Substitutions in a nanobody designed against TusC

The target is TusC, a subunit of a bacterial sulfurtransferase complex. The site modelled here is a mostly helical patch and its neighbouring loops, with both hydrophobic and charged side chains on offer.

Target sequence: MSIAVIQTQNAKHNVAWHGQDMLLALASMDLNPQLILTGGGIELWLNNHDEIRNNRSLQKRYAMLELFDCPAPWINQRELDAVGYDADDFIAEVEILDDDAWQQRLADLTKVLTY

Starting nanobody (VHH) sequence: EVQLVESGGGLVQAGGSLRLFCAASGFTSSIDPRAWLRQAPGKRREWVADISSRGRANYADSVKDRFTISRDNAKNTVSLQMNSLKPEDTAIYFCARLDLDPDFDDDDRLSFFGYWGQGTQVTVSS

The two are predicted to dock like this:
Amino acid sequence: MSIAVIQTQNAKHNVAWHGQDMLLALASMDLNPQLILTGGGIELWLNNHDEIRNNRSLQKRYAMLELFDCPAPWINQRELDAVGYDADDFIAEVEILDDDAWQQRLADLTKVLTY
Amino acid sequence: EVQLVESGGGLVQAGGSLRLFCAASGFTSSIDPRAWLRQAPGKRREWVADISSRGRANYADSVKDRFTISRDNAKNTVSLQMNSLKPEDTAIYFCARLDLDPDFDDDDRLSFFGYWGQGTQVTVSS
Repeated sequence: MSIAVIQTQNAKHNVAWHGQDMLLALASMDLNPQLILTGGGIELWLNNHDEIRNNRSLQKRYAMLELFDCPAPWINQRELDAVGYDADDFIAEVEILDDDAWQQRLADLTKVLTY
Repeated sequence: EVQLVESGGGLVQAGGSLRLFCAASGFTSSIDPRAWLRQAPGKRREWVADISSRGRANYADSVKDRFTISRDNAKNTVSLQMNSLKPEDTAIYFCARLDLDPDFDDDDRLSFFGYWGQGTQVTVSS
């Protein structure tokens, strides 16, 4: 079973925090969830784009994924090119997928939760 | 709730070895990340090593190549093998588990491990 969490909104939206909670819960259950960043969700991974809510740092909580051995998030190459970011703009490693790999990887997922 | 109990501490001669053990009880979750922290007399608690759900280890520079963290998920235990011990390693050693909501103001690996046991004393004589 392959489970993914798609983050579509930046940290100013409640759903981004709910998606993070789900991702960490899945990781803590050893389900090895795949994070996918699209649309506003790409901002969740950008340097200098952390959001603090109730003394919680969204990006510090994402850093815990390393401790669960979770894979690097996927970002579509075409979308990344459109916004003009590169690997040095991100807080941690990402896996950038061209359109063919993107479509194949998404088709192979068995469960997708979108936020 | 998980309860963490450390054991295996004691007095050891410099250059010697010691193995610490940590048993977790209360919950059946045996796969969460674990860590060893330590606090020397008059000093702040510091991160020593951690181990991921799948056994990937990280070490503080001061203990790298001398200490080895390992886990046994079937027994819900974590251990720390300490070799080539130095007087500077004298401290209370704590077994710790992940805090999924770490404090915003703490930037180091210590902040991730917000829950720990009573500790076990390690004293290294010169």

Numbering runs sequentially along each chain, with no antibody scheme applied. The nanobody's CDR1 and CDR2 loops meet target D30, L67, F68 and D69, while CDR3 lies along the target from the loop at N55 through the helix carrying K60 and M64. All structures and binding effects described here are predicted by computation, and none was measured in a laboratory. Each trial is made from the parent, meaning the best design so far, and is compared with it.

Trial 1 makes two substitutions in CDR2, S52T and R54G, and the predicted effect is positive. Threonine keeps the serine's packing on target L67 and its hydrogen bond to target D69. Glycine gives up the arginine's salt bridge with target D30, its hydrogen bond to the F68 backbone and its packing on D69, retaining only a backbone hydrogen bond to D69. This trial alone cannot say which substitution helps. Both are carried forward.

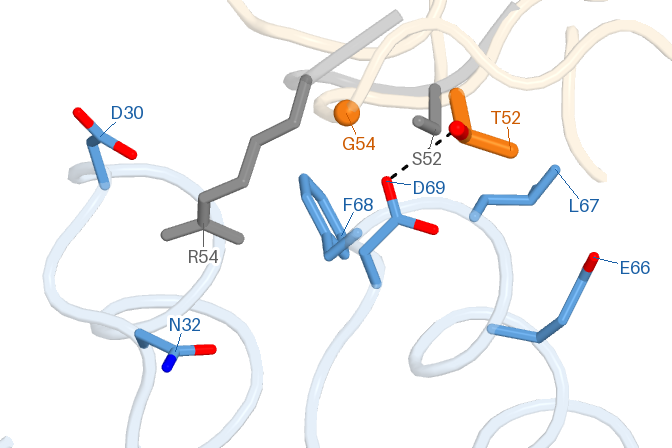
S52T and R54G near target D30, L67, F68 and D69, with old side chains in gray, new ones in orange and target residues in blue. These views use one predicted model apiece and draw its polar contacts as dashes; only those that persist from model to model count as bonds in the text.

Trial 2 restores the arginine with G54R, and the variant is expected to be a weaker binder. The salt bridge with target D30 and the packing on D69 return, while binder S53 loses contact with target F68. Perhaps glycine lets CDR2 settle in a way that a long side chain hinders. An added salt bridge evidently does not guarantee a better prediction, and G54 stays.

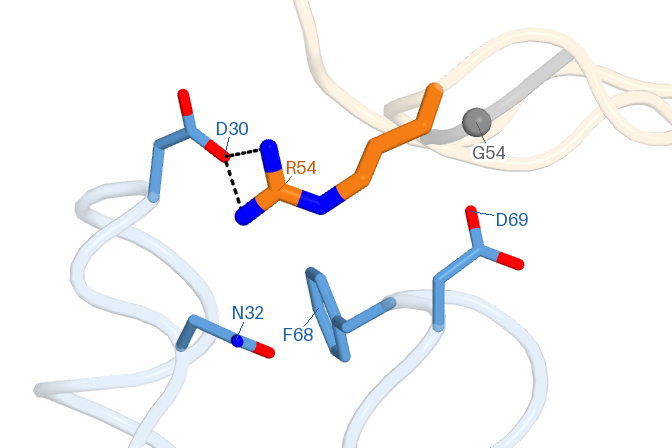
G54R beside target D30, N32, F68 and D69.

Trial 3 reverses the other substitution with T52S, and the predicted effect is neutral. Serine and threonine both rest against target L67 and hydrogen bond to D69, so the extra methyl group seems to matter little. Together with trial 2, this assigns the earlier gain to R54G. The parent keeps T52.

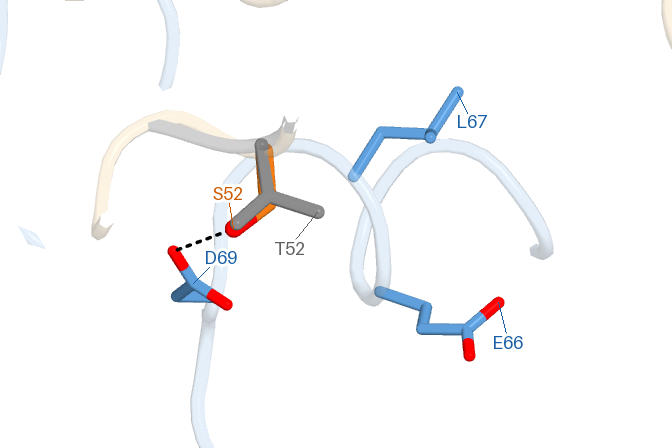
T52S beside target E66, L67 and D69.

Trial 4 combines D99W and D103Y in CDR3, with a strongly negative predicted effect. In the parent, D99 only grazes target M64, and D103 lies against target N55. With both small acidic residues turned into large aromatics, the nanobody cannot be placed reliably on the target. There are no trustworthy new contacts to explain the result, and neither substitution can be blamed alone or is kept.

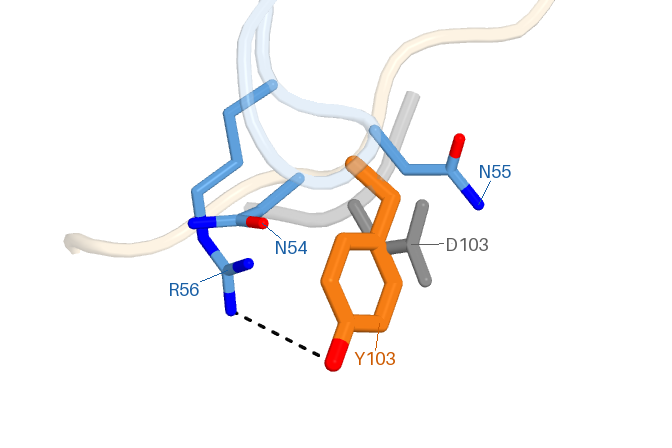
D103Y near target N54, N55 and R56.

Trial 5 pairs P33Y in CDR1 with D101Q in CDR3, and the result is expected to be a much weaker binder. Tyrosine still contacts target L67 and F68, as proline does. The uncharged glutamine touches target R56 but lacks the aspartate's salt bridges with target R56 and R61. The nanobody also shifts, and its T52 leaves target L67 and D69 for D30. Lost charge pairing, added bulk in CDR1 or both could be responsible, and the parent stands.

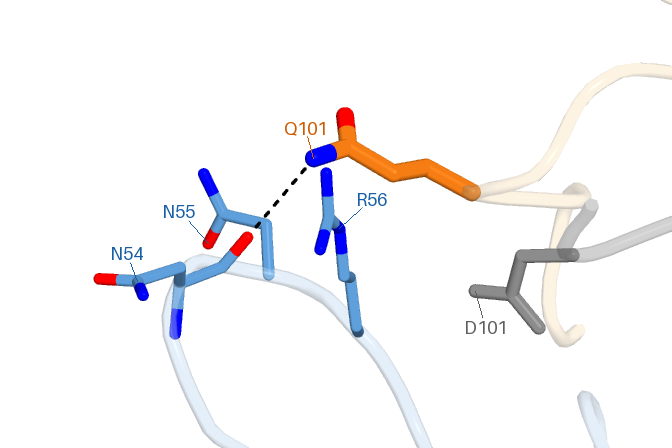
D101Q near target N54, N55 and R56, with the old binder laid onto the new pose.

Trial 6 tests L100Y in CDR3, and its predicted effect is strongly negative. The parent's leucine sits against target F68 while its backbone hydrogen bonds to target R61. The tyrosine variant has no dependable modelled arrangement, so one can only infer that a larger ring with a polar tip fits this spot poorly. Leucine remains.

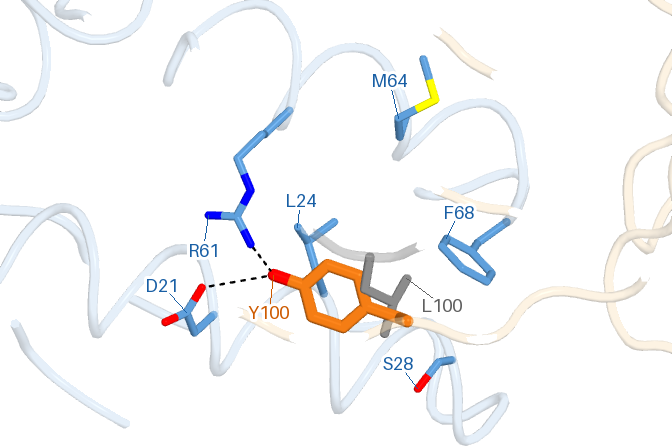
L100Y among target L24, S28, R61, M64 and F68.

Trial 7 introduces F112H, further along CDR3, and a weaker binder is expected. Phenylalanine covers target A63, M64 and L67. Histidine keeps A63 and M64, loses L67 and adds a hydrogen bond to the backbone of target K60. This face of the helix is largely nonpolar, and the new bond probably fails to repay the cost of burying a polar ring there. The substitution is dropped.

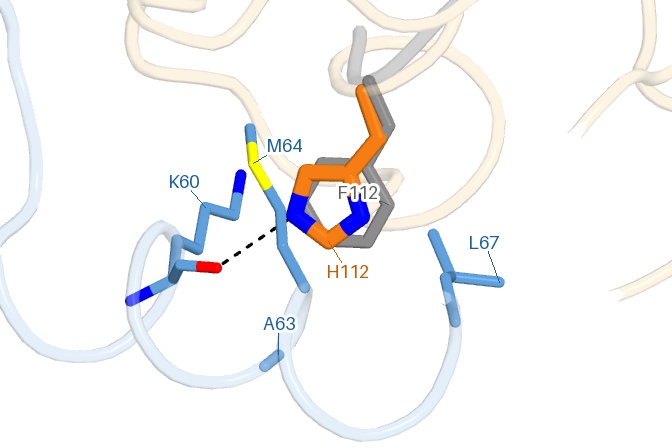
F112H against target K60, A63, M64 and L67.

Trial 8 makes L100F, and the predicted effect is negative. Phenylalanine preserves the leucine's contacts with target F68 and R61 and also reaches target L24, S28 and M64. Elsewhere, binder F104 and D108 stop packing against target K60. Since both aromatics tried at this position fare worse than leucine, the extra bulk may disturb how the rest of CDR3 sits. The parent retains L100.

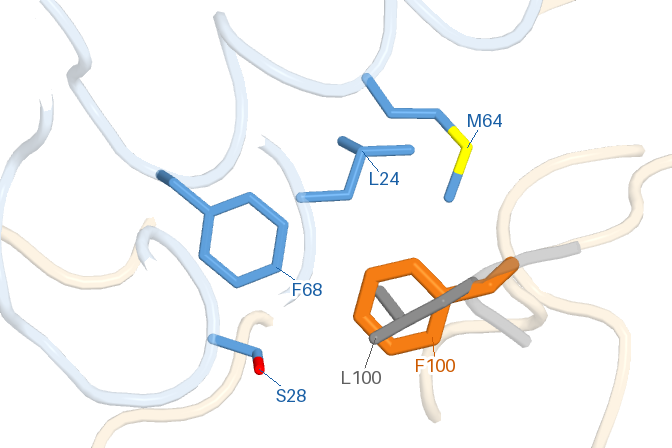
L100F among target L24, S28, M64 and F68.

Trial 9 joins T52N in CDR2 with D108W in CDR3, giving what is expected to be a weaker binder. Asparagine still hydrogen bonds to target D69 but leaves L67, and neighbouring binder S53 and G54 lose their backbone hydrogen bonds to the target. Tryptophan trades the aspartate's salt bridge with target K60 for contact with A63. Either disruption could account for the outcome, and neither substitution goes forward.

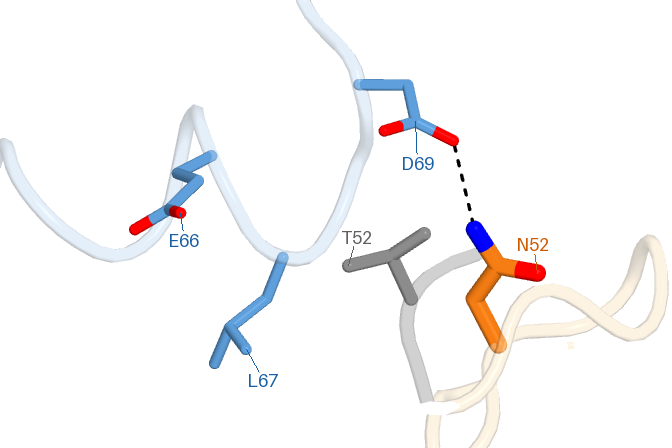
T52N beside target E66, L67 and D69.

Trial 10 places S53I in CDR2, and the variant is expected to be a stronger binder. Like serine, isoleucine makes a backbone-to-backbone hydrogen bond with target L67 and leans on F68. Binder L98 gains contact with target L67, while binder I31 parts from target D30. The partners at position 53 are unchanged, so they do not explain the gain by themselves, though a hydrophobic side chain plausibly suits the F68 ring better than a hydroxyl does. This variant becomes the parent.

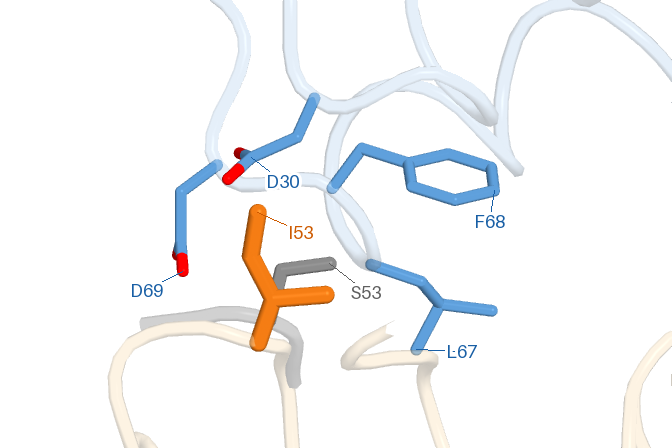
S53I near target D30, L67, F68 and D69.

Trial 11 tries F112L in CDR3, with a positive predicted effect. In the current parent, phenylalanine touches target K60, A63 and M64, whereas leucine touches only M64. Nearby packing rearranges, with binder L98 moving from target L67 to M64 and binder P102 reaching target R61. A smaller side chain that is still hydrophobic may let the loop fit the helix more comfortably. L112 joins the parent.

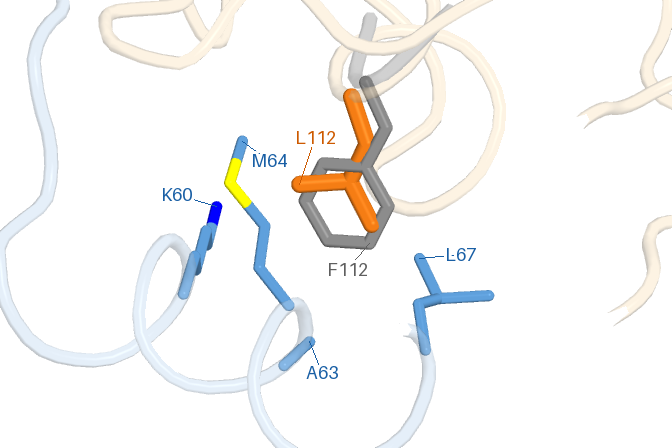
F112L against target K60, A63, M64 and L67.

Trial 12 changes CDR3 with P102V and F104E, and the predicted effect is strongly negative. Valine keeps the proline's contacts with target R61 and M64 and adds K60. Glutamate loses the phenylalanine's packing on target S57, K60 and R61 and its backbone pairing with N55, instead touching target I52 and making a backbone hydrogen bond to K60. Binder D103 also loses its salt bridge with target R56. Removing the rigid proline, the aromatic ring or both may unsettle the loop. The parent is unchanged.

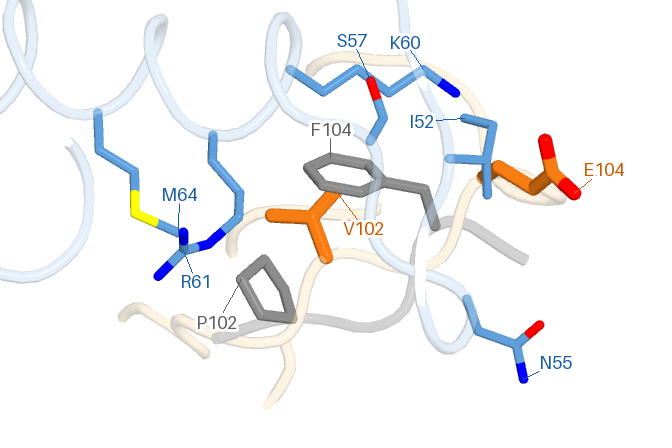
P102V and F104E near target I52, N55, S57, K60, R61 and M64.

Trial 13, L112D, is expected to give a much weaker binder. Aspartate still touches target M64 and even forms a salt bridge with target K60, while binder D50 loses contact with target L67. The likely cost is stripping water from a charged group beside a nonpolar surface. This agrees with the histidine result, since both polar residues add a bond yet fare worse than the hydrophobic residue they replace. Leucine is retained.

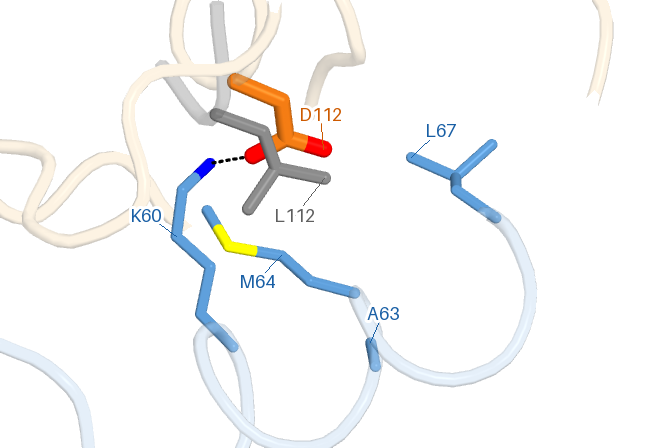
L112D against target K60, A63, M64 and L67.

Trial 14 brings F104Y and R109L into CDR3, and the predicted effect is large and negative. Tyrosine keeps the backbone pairing with target N55, but its packing moves from target K60 and R61 toward target I52, N55 and R56. Leucine finds no stable partner, whereas the arginine forms a salt bridge with target E66 and lies along L67. Losing that charge pair is a plausible cause, but the displaced ring may also contribute. Both substitutions are set aside.

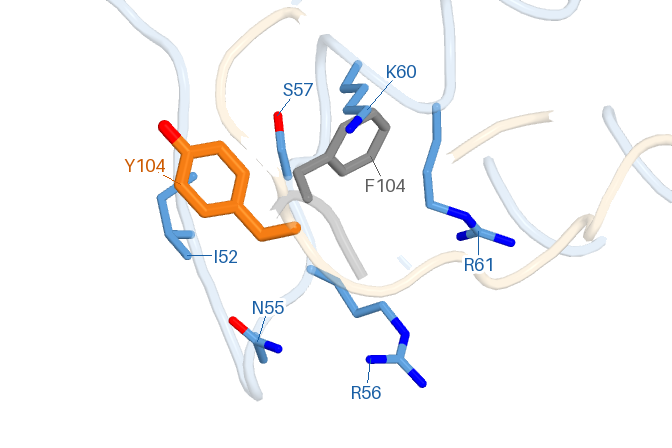
F104Y among target I52, N55, R56, S57, K60 and R61.

Trial 15 repeats T52S in the current parent, and predicted binding is about the same. Serine keeps the contact with target L67 and the hydrogen bond to D69, giving up the threonine's packing on target E66 and D69 at no evident cost. T52 stays.

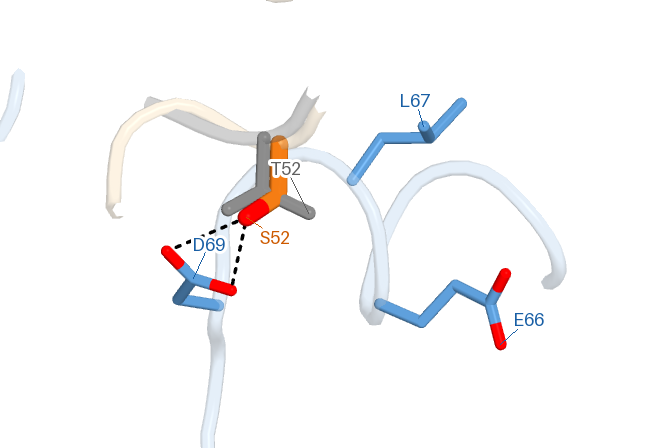
T52S next to target E66, L67 and D69.

The best design overall comes from trial 11 and carries S52T, S53I, R54G and F112L. It is expected to be a much stronger binder than the starting nanobody, and its interface is modelled with confidence.

Final sequence: EVQLVESGGGLVQAGGSLRLFCAASGFTSSIDPRAWLRQAPGKRREWVADITIGGRANYADSVKDRFTISRDNAKNTVSLQMNSLKPEDTAIYFCARLDLDPDFDDDDRLSLFGYWGQGTQVTVSS

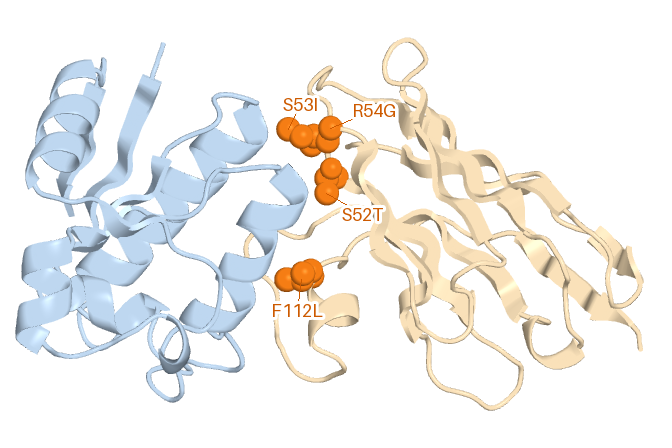
The whole final complex, with the target in pale blue, the binder in pale orange and the side chains that differ from the start as orange spheres.

Against this TusC site, the predictions favor a binder that covers target M64, L67 and F68 with hydrophobic side chains and pairs with the charges around them. In the binder's CDR2, they favor serine or threonine at 52 to hydrogen bond with target D69, isoleucine at 53 against target F68, and glycine at 54, with the loop's backbone hydrogen bonds intact. In CDR3, they favor leucine at both 100 and 112.

The best design also keeps binder P33, P102 and F104 as packing residues, D101 and D103 paired with target R56, D108 with target K60, and R109 with target E66. These positions are changed only in pairs of substitutions, so their individual importance is less certain. The predictions argue against arginine at binder position 54, aromatic rings at 100, and polar or charged residues at 112, even when those side chains add a contact, a hydrogen bond or a salt bridge.